# Editing a minibinder against a Salinigranum transcriptional regulator

The target is a transcriptional regulator from Salinigranum, or possibly one domain of it: MSSKNGEVRETADMEESSEVFDTLGDELSRRILVEAVSETVTASSLAKQFDVAPATVYRRLNGLCDLGFISEVTDIRQVSSSEAGYRTDVRTLVLALSSDGFDVVQAESGLRAAISLVLERIDVTEATFKFDDGTATVTMSMDDAALHELHDSYHAVAQGDGDGNGNGDVESDTDQ

The starting design is a 70-residue minibinder: PNMEELLQFLAEYLRREVVAGLRFVGEEPASARKRVSVEKDGNSVVRVRVRFPDGSQLIVIVKIPPRPGQ

This is the structural model for those sequences.
Amino acid sequence: MSSKNGEVRETADMEESSEVFDTLGDELSRRILVEAVSETVTASSLAKQFDVAPATVYRRLNGLCDLGFISEVTDIRQVSSSEAGYRTDVRTLVLALSSDGFDVVQAESGLRAAISLVLERIDVTEATFKFDDGTATVTMSMDDAALHELHDSYHAVAQGDGDGNGNGDVESDTDQ
Amino acid sequence: PNMEELLQFLAEYLRREVVAGLRFVGEEPASARKRVSVEKDGNSVVRVRVRFPDGSQLIVIVKIPPRPGQ
């Protein structure tokens, strides 16, 4: 079932980004996401709070779960026993626009999103995680070919489109 | 460019990306810059350190192992 994705650009991201925008354009969905960031919510608590039918809330929760924005948690089940609880998983979306359309990256935090975007260009051969006394350490490897490619891609963009000889490399005294 | 210039580039690149990520989740810009530091360690490691207000921190270590034949 897994598709060919995640190498360069994901074609499915254009259609998924449309669903993301439609969902976030819905006011009730936005309010649910906000309430579930800091505390666990239930369909009945949201229905009361927003004065809407519980079935309407349940539909919104299902759609948000399908997109991966929110998930059912087991801890409230143990406490509440009779109702499913939900918490917002995704707090950050990174939107990239190119001539191919929008790419939408979902992440639990902007830091994780930023690290993930950088690491998509790195040939990761080692990845370890260590937690010790309030410090989380993530160690990963990047081969020097990947580093060189990153540098060249960044430098190509910095030279701009067109010819790029406008600002020139005026560093050498022989350039003049 | 030589490897030291590439490592310096990587350090600066990672700093910008991590600061941008912190600002994207709502950190204030000046605070985000102050919380992030980047250092080179030897000839093959870049370390990014992010400090949080509660005293906790995140350290991201990127190693560039030697690769003959490239």

The site combines an exposed strand edge, target residues Thr135 to Ser141, with the helices on either side, which carry Leu111 and Ile115, and Leu147, Leu150, His151 and Tyr154. The binder's third strand pairs with that edge through backbone hydrogen bonds, while its first helix lies against the target's helices. Below, residues numbered up to 70 are the binder's, and higher numbers are the target's.

All structures and outcomes here are computed, and none has been confirmed by experiment.

## Trial 1: arginine 16 to glutamate, phenylalanine 24 to alanine

The pair ranks about level with the starting design, which stays in place. Both positions are on the first helix. Arg16 gives up its hydrogen bond and packing with the target's Tyr154, and Phe24 its contact with Val94, and neither replacement finds a steady partner. These contacts appear dispensable.

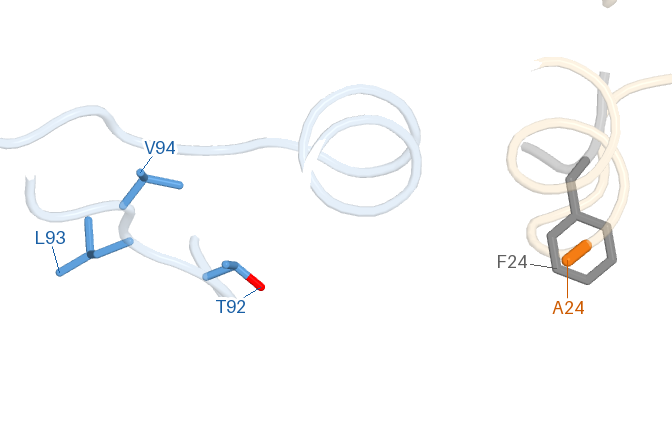
Phenylalanine 24 to alanine beside target Thr92, Leu93 and Val94, with the old side chain gray, the new one orange and target residues blue. Only one of the repeated predictions is pictured each time, with dashes for its possible hydrogen bonds; the text counts only contacts that most of the models share.

## Trial 2: glutamate 27 to phenylalanine, proline 53 to alanine

This design is more likely to bind, by the model, and both loop edits are carried forward. Glu27 has no steady contact, whereas Phe27 rests on the target's Gly110 and Leu111, a nonpolar patch that plausibly suits a ring better than a carboxylate. Position 53 stays off the interface, though it could contribute through the fold. Elsewhere, Arg67 reaches Asp144, while Lys63 leaves Thr139 and Ile64 leaves Leu147.

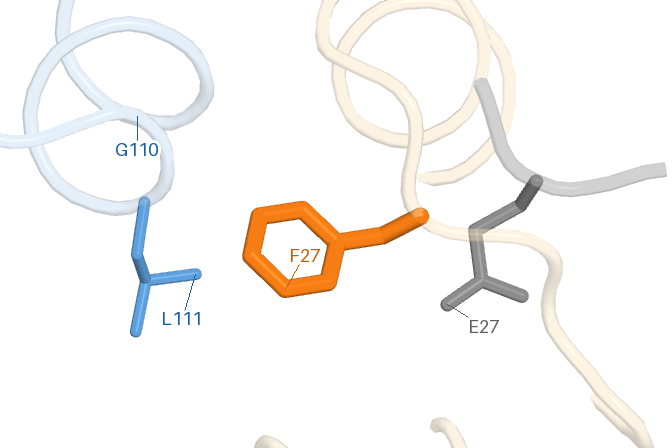
Glutamate 27 to phenylalanine at target Gly110 and Leu111, with the old binder laid onto the new pose.

## Trial 3: glutamate 12 to asparagine, glutamate 17 to histidine

These first-helix edits are predicted to weaken binding and are dropped. Position 12 has no steady contact either way. Glu17 only grazes the target's Val118 and Arg121, while His17 packs against Arg121 and hydrogen-bonds to it. The contacts do not explain the loss, although removing negative charge near an arginine might.

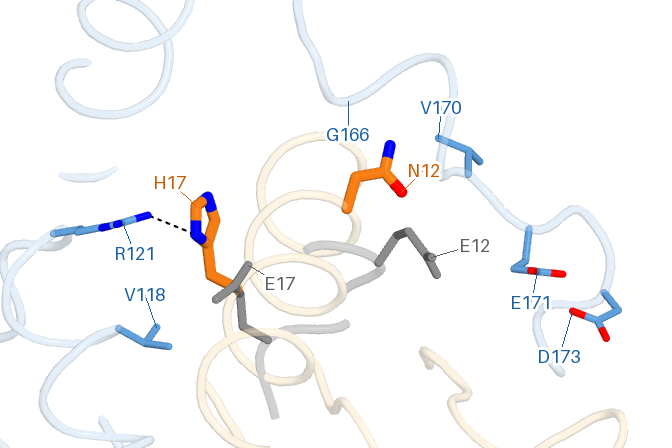
Glutamate 17 to histidine and glutamate 12 to asparagine, with target residues including Val118 and Arg121.

## Trial 4: glutamate 12 to methionine, leucine 58 to methionine

The ranking hardly moves, and neither edit is kept. Met12 reaches from the helix to the target's Tyr154. On the pairing strand, Met58 trades leucine's contact with Ala136 for Leu111 and Ile115, so this greasy spot seems to accept either hydrophobic side chain.

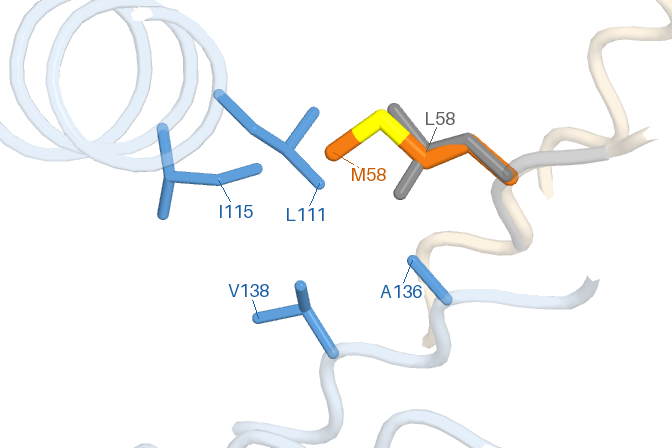
Leucine 58 to methionine among target Leu111, Ile115, Ala136 and Val138.

## Trial 5: methionine 3 to isoleucine, isoleucine 64 to histidine

By the model, this variant is far less likely to bind, and it is discarded. Position 3, early in the helix, only brushes the target before and after. On the third strand, Ile64 packs against the target's Met142, but His64 lies against Asp143 and Leu147 and hydrogen-bonds to Asp144. The pose shifts, and Phe27 loses Leu111. A polar ring may be a poor substitute beside Met142, though the edits are not tested apart.

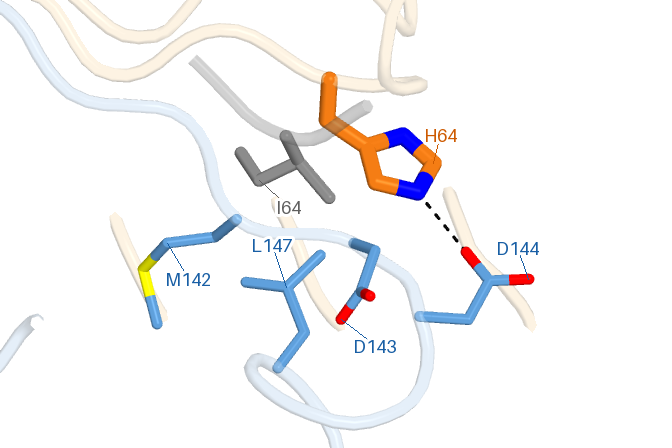
Isoleucine 64 to histidine near target Met142, Asp143, Asp144 and Leu147.

## Trial 6: phenylalanine 24 to tyrosine, glutamine 57 to asparagine

Predicted binding is essentially unchanged, so the best design so far stands. Tyr24 keeps the target's Val94 and Leu117 but lets go of Leu95 and Ala96. On the strand, Asn57 preserves the backbone bonds to Gly134 and Ala136 and the hydrogen bond to Thr135, so the shorter amide seems to do the same job.

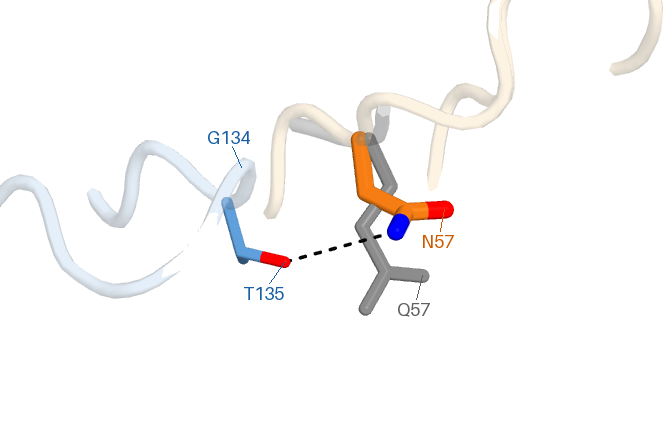
Glutamine 57 to asparagine beside target Gly134 and Thr135.

## Trial 7: tyrosine 13 to valine, valine 18 to glutamate

The result ranks far lower and is set aside. Tyr13 reaches from the helix to the target's Leu150 and Tyr154, whereas the short Val13 meets Arg121 instead. Val18 packs against Val118, but Glu18 has no steady partner. The pose moves, and Leu10 and Ile64 both come off Met142. Either edit could be responsible, since each strips hydrophobic packing from the helix face.

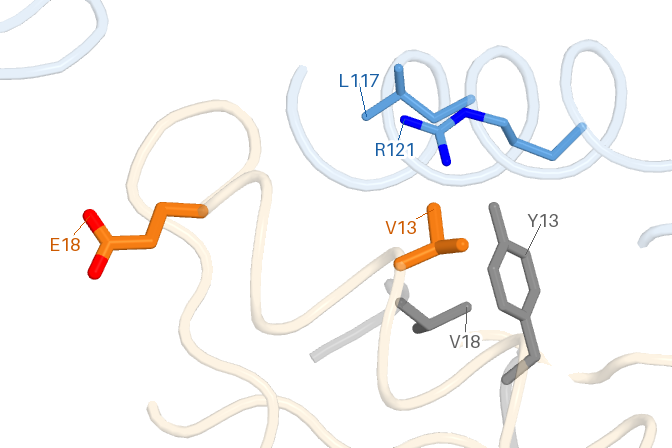
Tyrosine 13 to valine and valine 18 to glutamate near target Leu117 and Arg121, with the old binder laid onto the new pose.

## Trial 8: leucine 10 to methionine, lysine 63 to arginine

The model sees no real difference, and these edits are not retained. On the helix, Met10 holds leucine's contacts with the target's Met142 and Leu147 and adds Ile122 and Leu150, without evident benefit. On the strand, Arg63 makes the same backbone bonds to Met140 and Met142 as lysine.

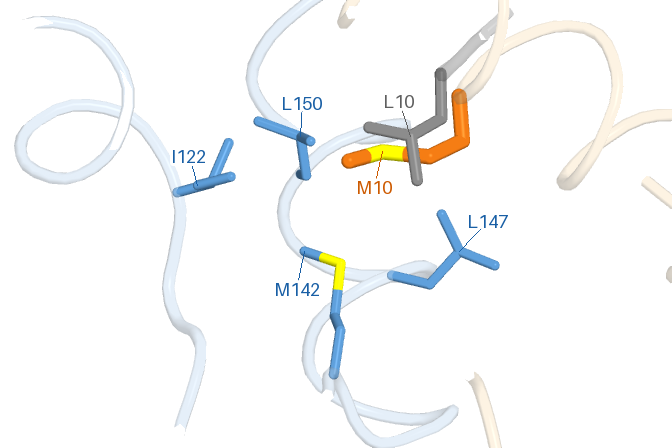
Leucine 10 to methionine among target Ile122, Met142, Leu147 and Leu150.

## Trial 9: leucine 10 to glycine, arginine 35 to glutamate

Binding is predicted to weaken, so both edits are dropped. Gly10 loses the target's Met142 and scarcely reaches Leu147. Glycine would leave a gap that leucine or methionine fills, and it also tends to loosen helices. Position 35, on the first strand, has no steady target contact, but its charge reversal may contribute.

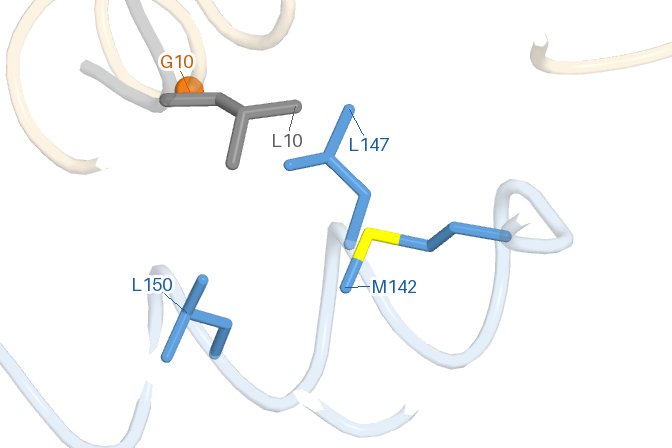
Leucine 10 to glycine facing target Met142, Leu147 and Leu150.

## Trial 10: phenylalanine 9 to isoleucine, arginine 33 to threonine

This pair ranks lower and is not kept. Phe9 spans the target's Leu150, His151 and Tyr154, while Ile9 misses Leu150, which neighboring Leu10 picks up. A broad ring probably covers this helix surface better than a branched side chain. Position 33, on the first strand, stays off the interface, though an indirect effect is possible.

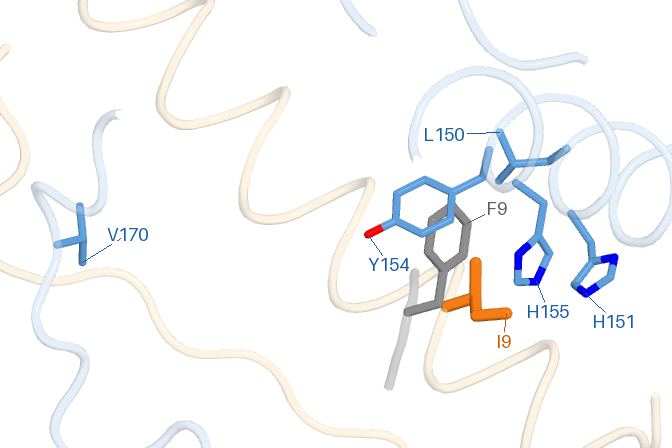
Phenylalanine 9 to isoleucine, with target residues including Leu150, His151 and Tyr154.

## Trial 11: proline 1 to isoleucine, glutamate 12 to lysine

The variant is about as likely to bind, by the model, and the best design so far remains. At the binder's tip, Ile1 rests on the target's His151 as proline does. Lys12, like glutamate, has no steady partner, which suggests that charge matters little there.

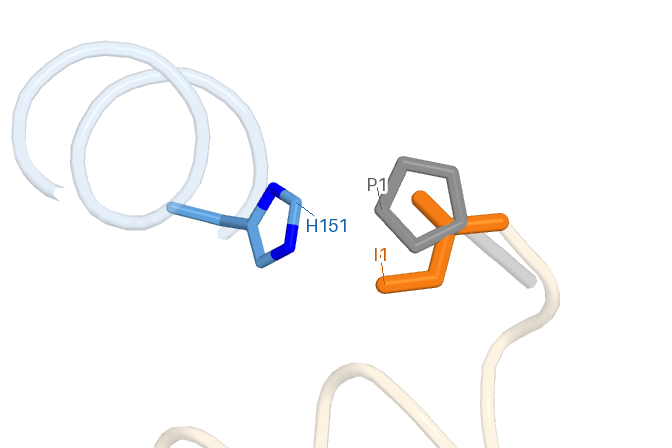
Proline 1 to isoleucine beside target His151.

## Trial 12: phenylalanine 24 to leucine, lysine 63 to glutamate

Neither edit is adopted, as the ranking stays about the same. Leu24 only skims the target's Val94 and Leu117, giving up the ring's wider packing. Glu63 keeps the bonds to Met140 and Met142 despite its opposite charge, as expected for bonds made by the backbone.

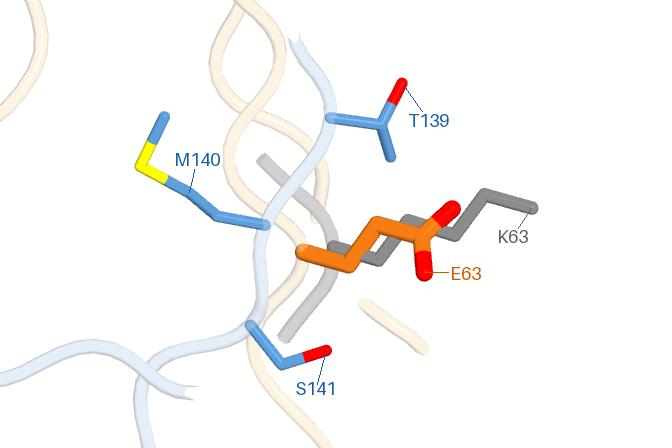
Lysine 63 to glutamate alongside target Thr139, Met140 and Ser141.

## Trial 13: valine 19 to proline, phenylalanine 27 to leucine

Predicted binding holds roughly steady, and the edits are left behind. Position 19 has no steady target contact, and the model tolerates proline there despite its tendency to break helices. Leu27 covers the target's Gly110 and Leu111 as phenylalanine does, suggesting that the loop need not be aromatic.

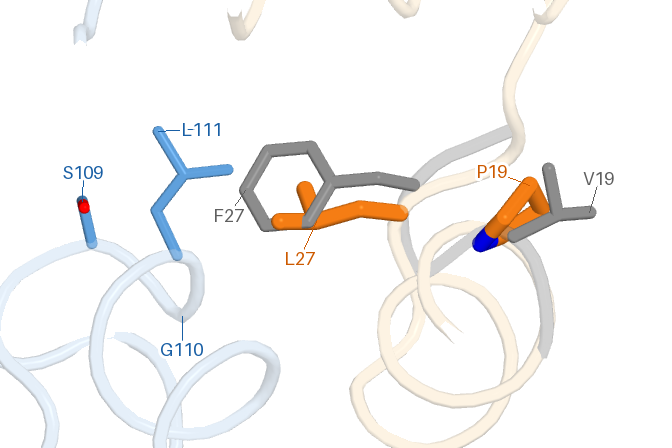
Phenylalanine 27 to leucine, shown with valine 19 to proline, near target Ser109, Gly110 and Leu111.

## Trial 14: methionine 3 to phenylalanine, leucine 58 to serine

These edits are predicted to weaken binding sharply and are discarded. Phe3 only grazes the target's Asp144. Ser58 touches Leu111 in place of Ala136, putting a small polar group where leucine and methionine both fit. Poor filling of this hydrophobic spot is a plausible cause. However, trial 5 also replaces Met3 and falls steeply, so that position cannot be cleared.

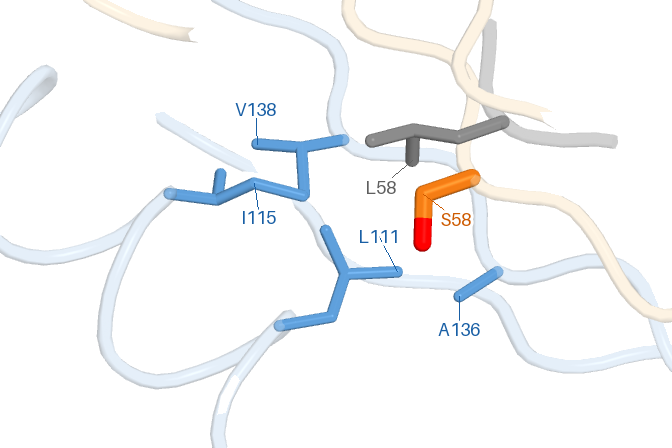
Leucine 58 to serine among target Leu111, Ile115, Ala136 and Val138.

## Trial 15: glutamate 12 to methionine, leucine 22 to asparagine

This combination ranks alongside the best design so far and does not replace it. Met12 again meets the target's Tyr154 with no evident gain. Later in the helix, Asn22 keeps leucine's contact with Ala114, so a polar side chain appears acceptable here.

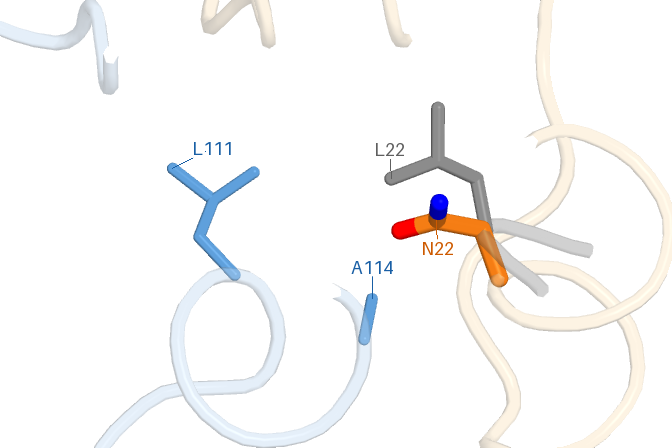
Leucine 22 to asparagine near target Leu111 and Ala114.

## Trial 16: arginine 16 to alanine, glycine 21 to alanine

The pair is predicted to strengthen binding, and both helix edits are kept. Ala16 gives up the hydrogen bond to the target's Tyr154, which already looks expendable in trial 1. Gly21 hardly reaches Ala114, whereas Ala21 packs against Ala114 and Leu117. The added methyl may fill a small gap, and alanine favors a helix more than glycine does, but neither edit is tested alone.

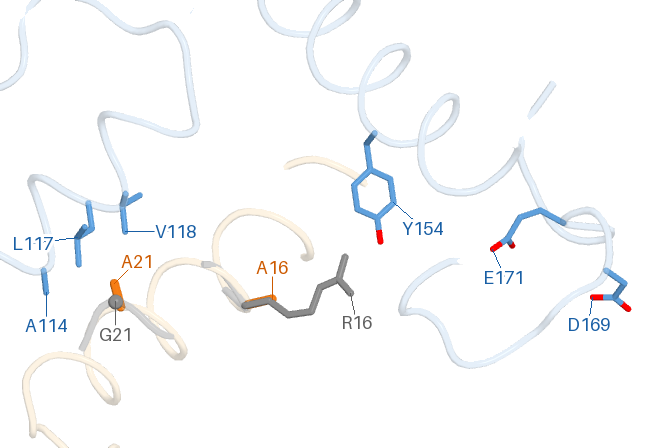
Glycine 21 to alanine and arginine 16 to alanine, with target residues including Ala114, Leu117, Val118 and Tyr154.

## The resulting design

The best design overall comes from trial 16: PNMEELLQFLAEYLRAEVVAALRFVGFEPASARKRVSVEKDGNSVVRVRVRFADGSQLIVIVKIPPRPGQ

It carries glutamate 27 to phenylalanine, proline 53 to alanine, arginine 16 to alanine and glycine 21 to alanine, and ranks far higher than the start. Its confidently predicted interface includes salt bridges from Glu17 to the target's Arg121 and from Arg67 to Asp144.

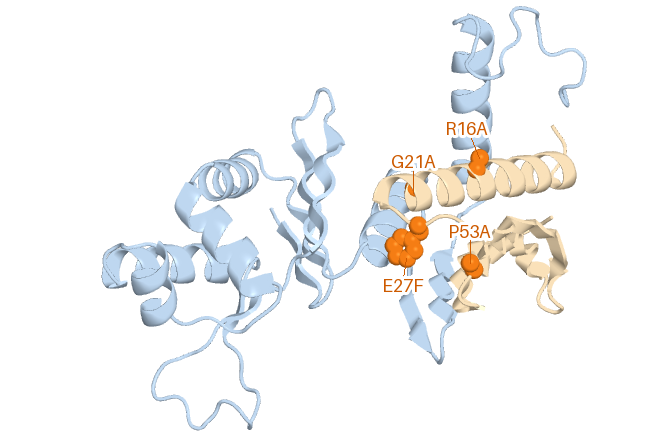
The final complex, with the target pale blue, the binder pale orange and side chains that differ from the start as orange spheres.

## What this target wants from a binder

The predictions favor a strand that pairs with the target from Gly134 to Met142 through binder positions 57, 59, 61 and 63, backed by a hydrophobic helix face. Since every trial pairs edits, individual preferences are inferences.

On the helix, the model favors aromatics at 9 and 13 against Leu150 and Tyr154, leucine or methionine at 10 against Met142 and Leu147, and valine at 18 against Val118. Glutamate suits 17 near Arg121, and alanine suits 21 against Ala114 and Leu117. Beyond the helix, it favors phenylalanine or leucine at 27 over Gly110 and Leu111, leucine or methionine at 58, and isoleucine at 64 against Met142.

The changes to avoid are shrinking 9, 10 or 13 and putting polar groups at 18, 58 or 64, and Met3 is safest left alone. Positions 12, 24 and 63 accept varied side chains, and an extra contact or hydrogen bond does not by itself ensure stronger predicted binding.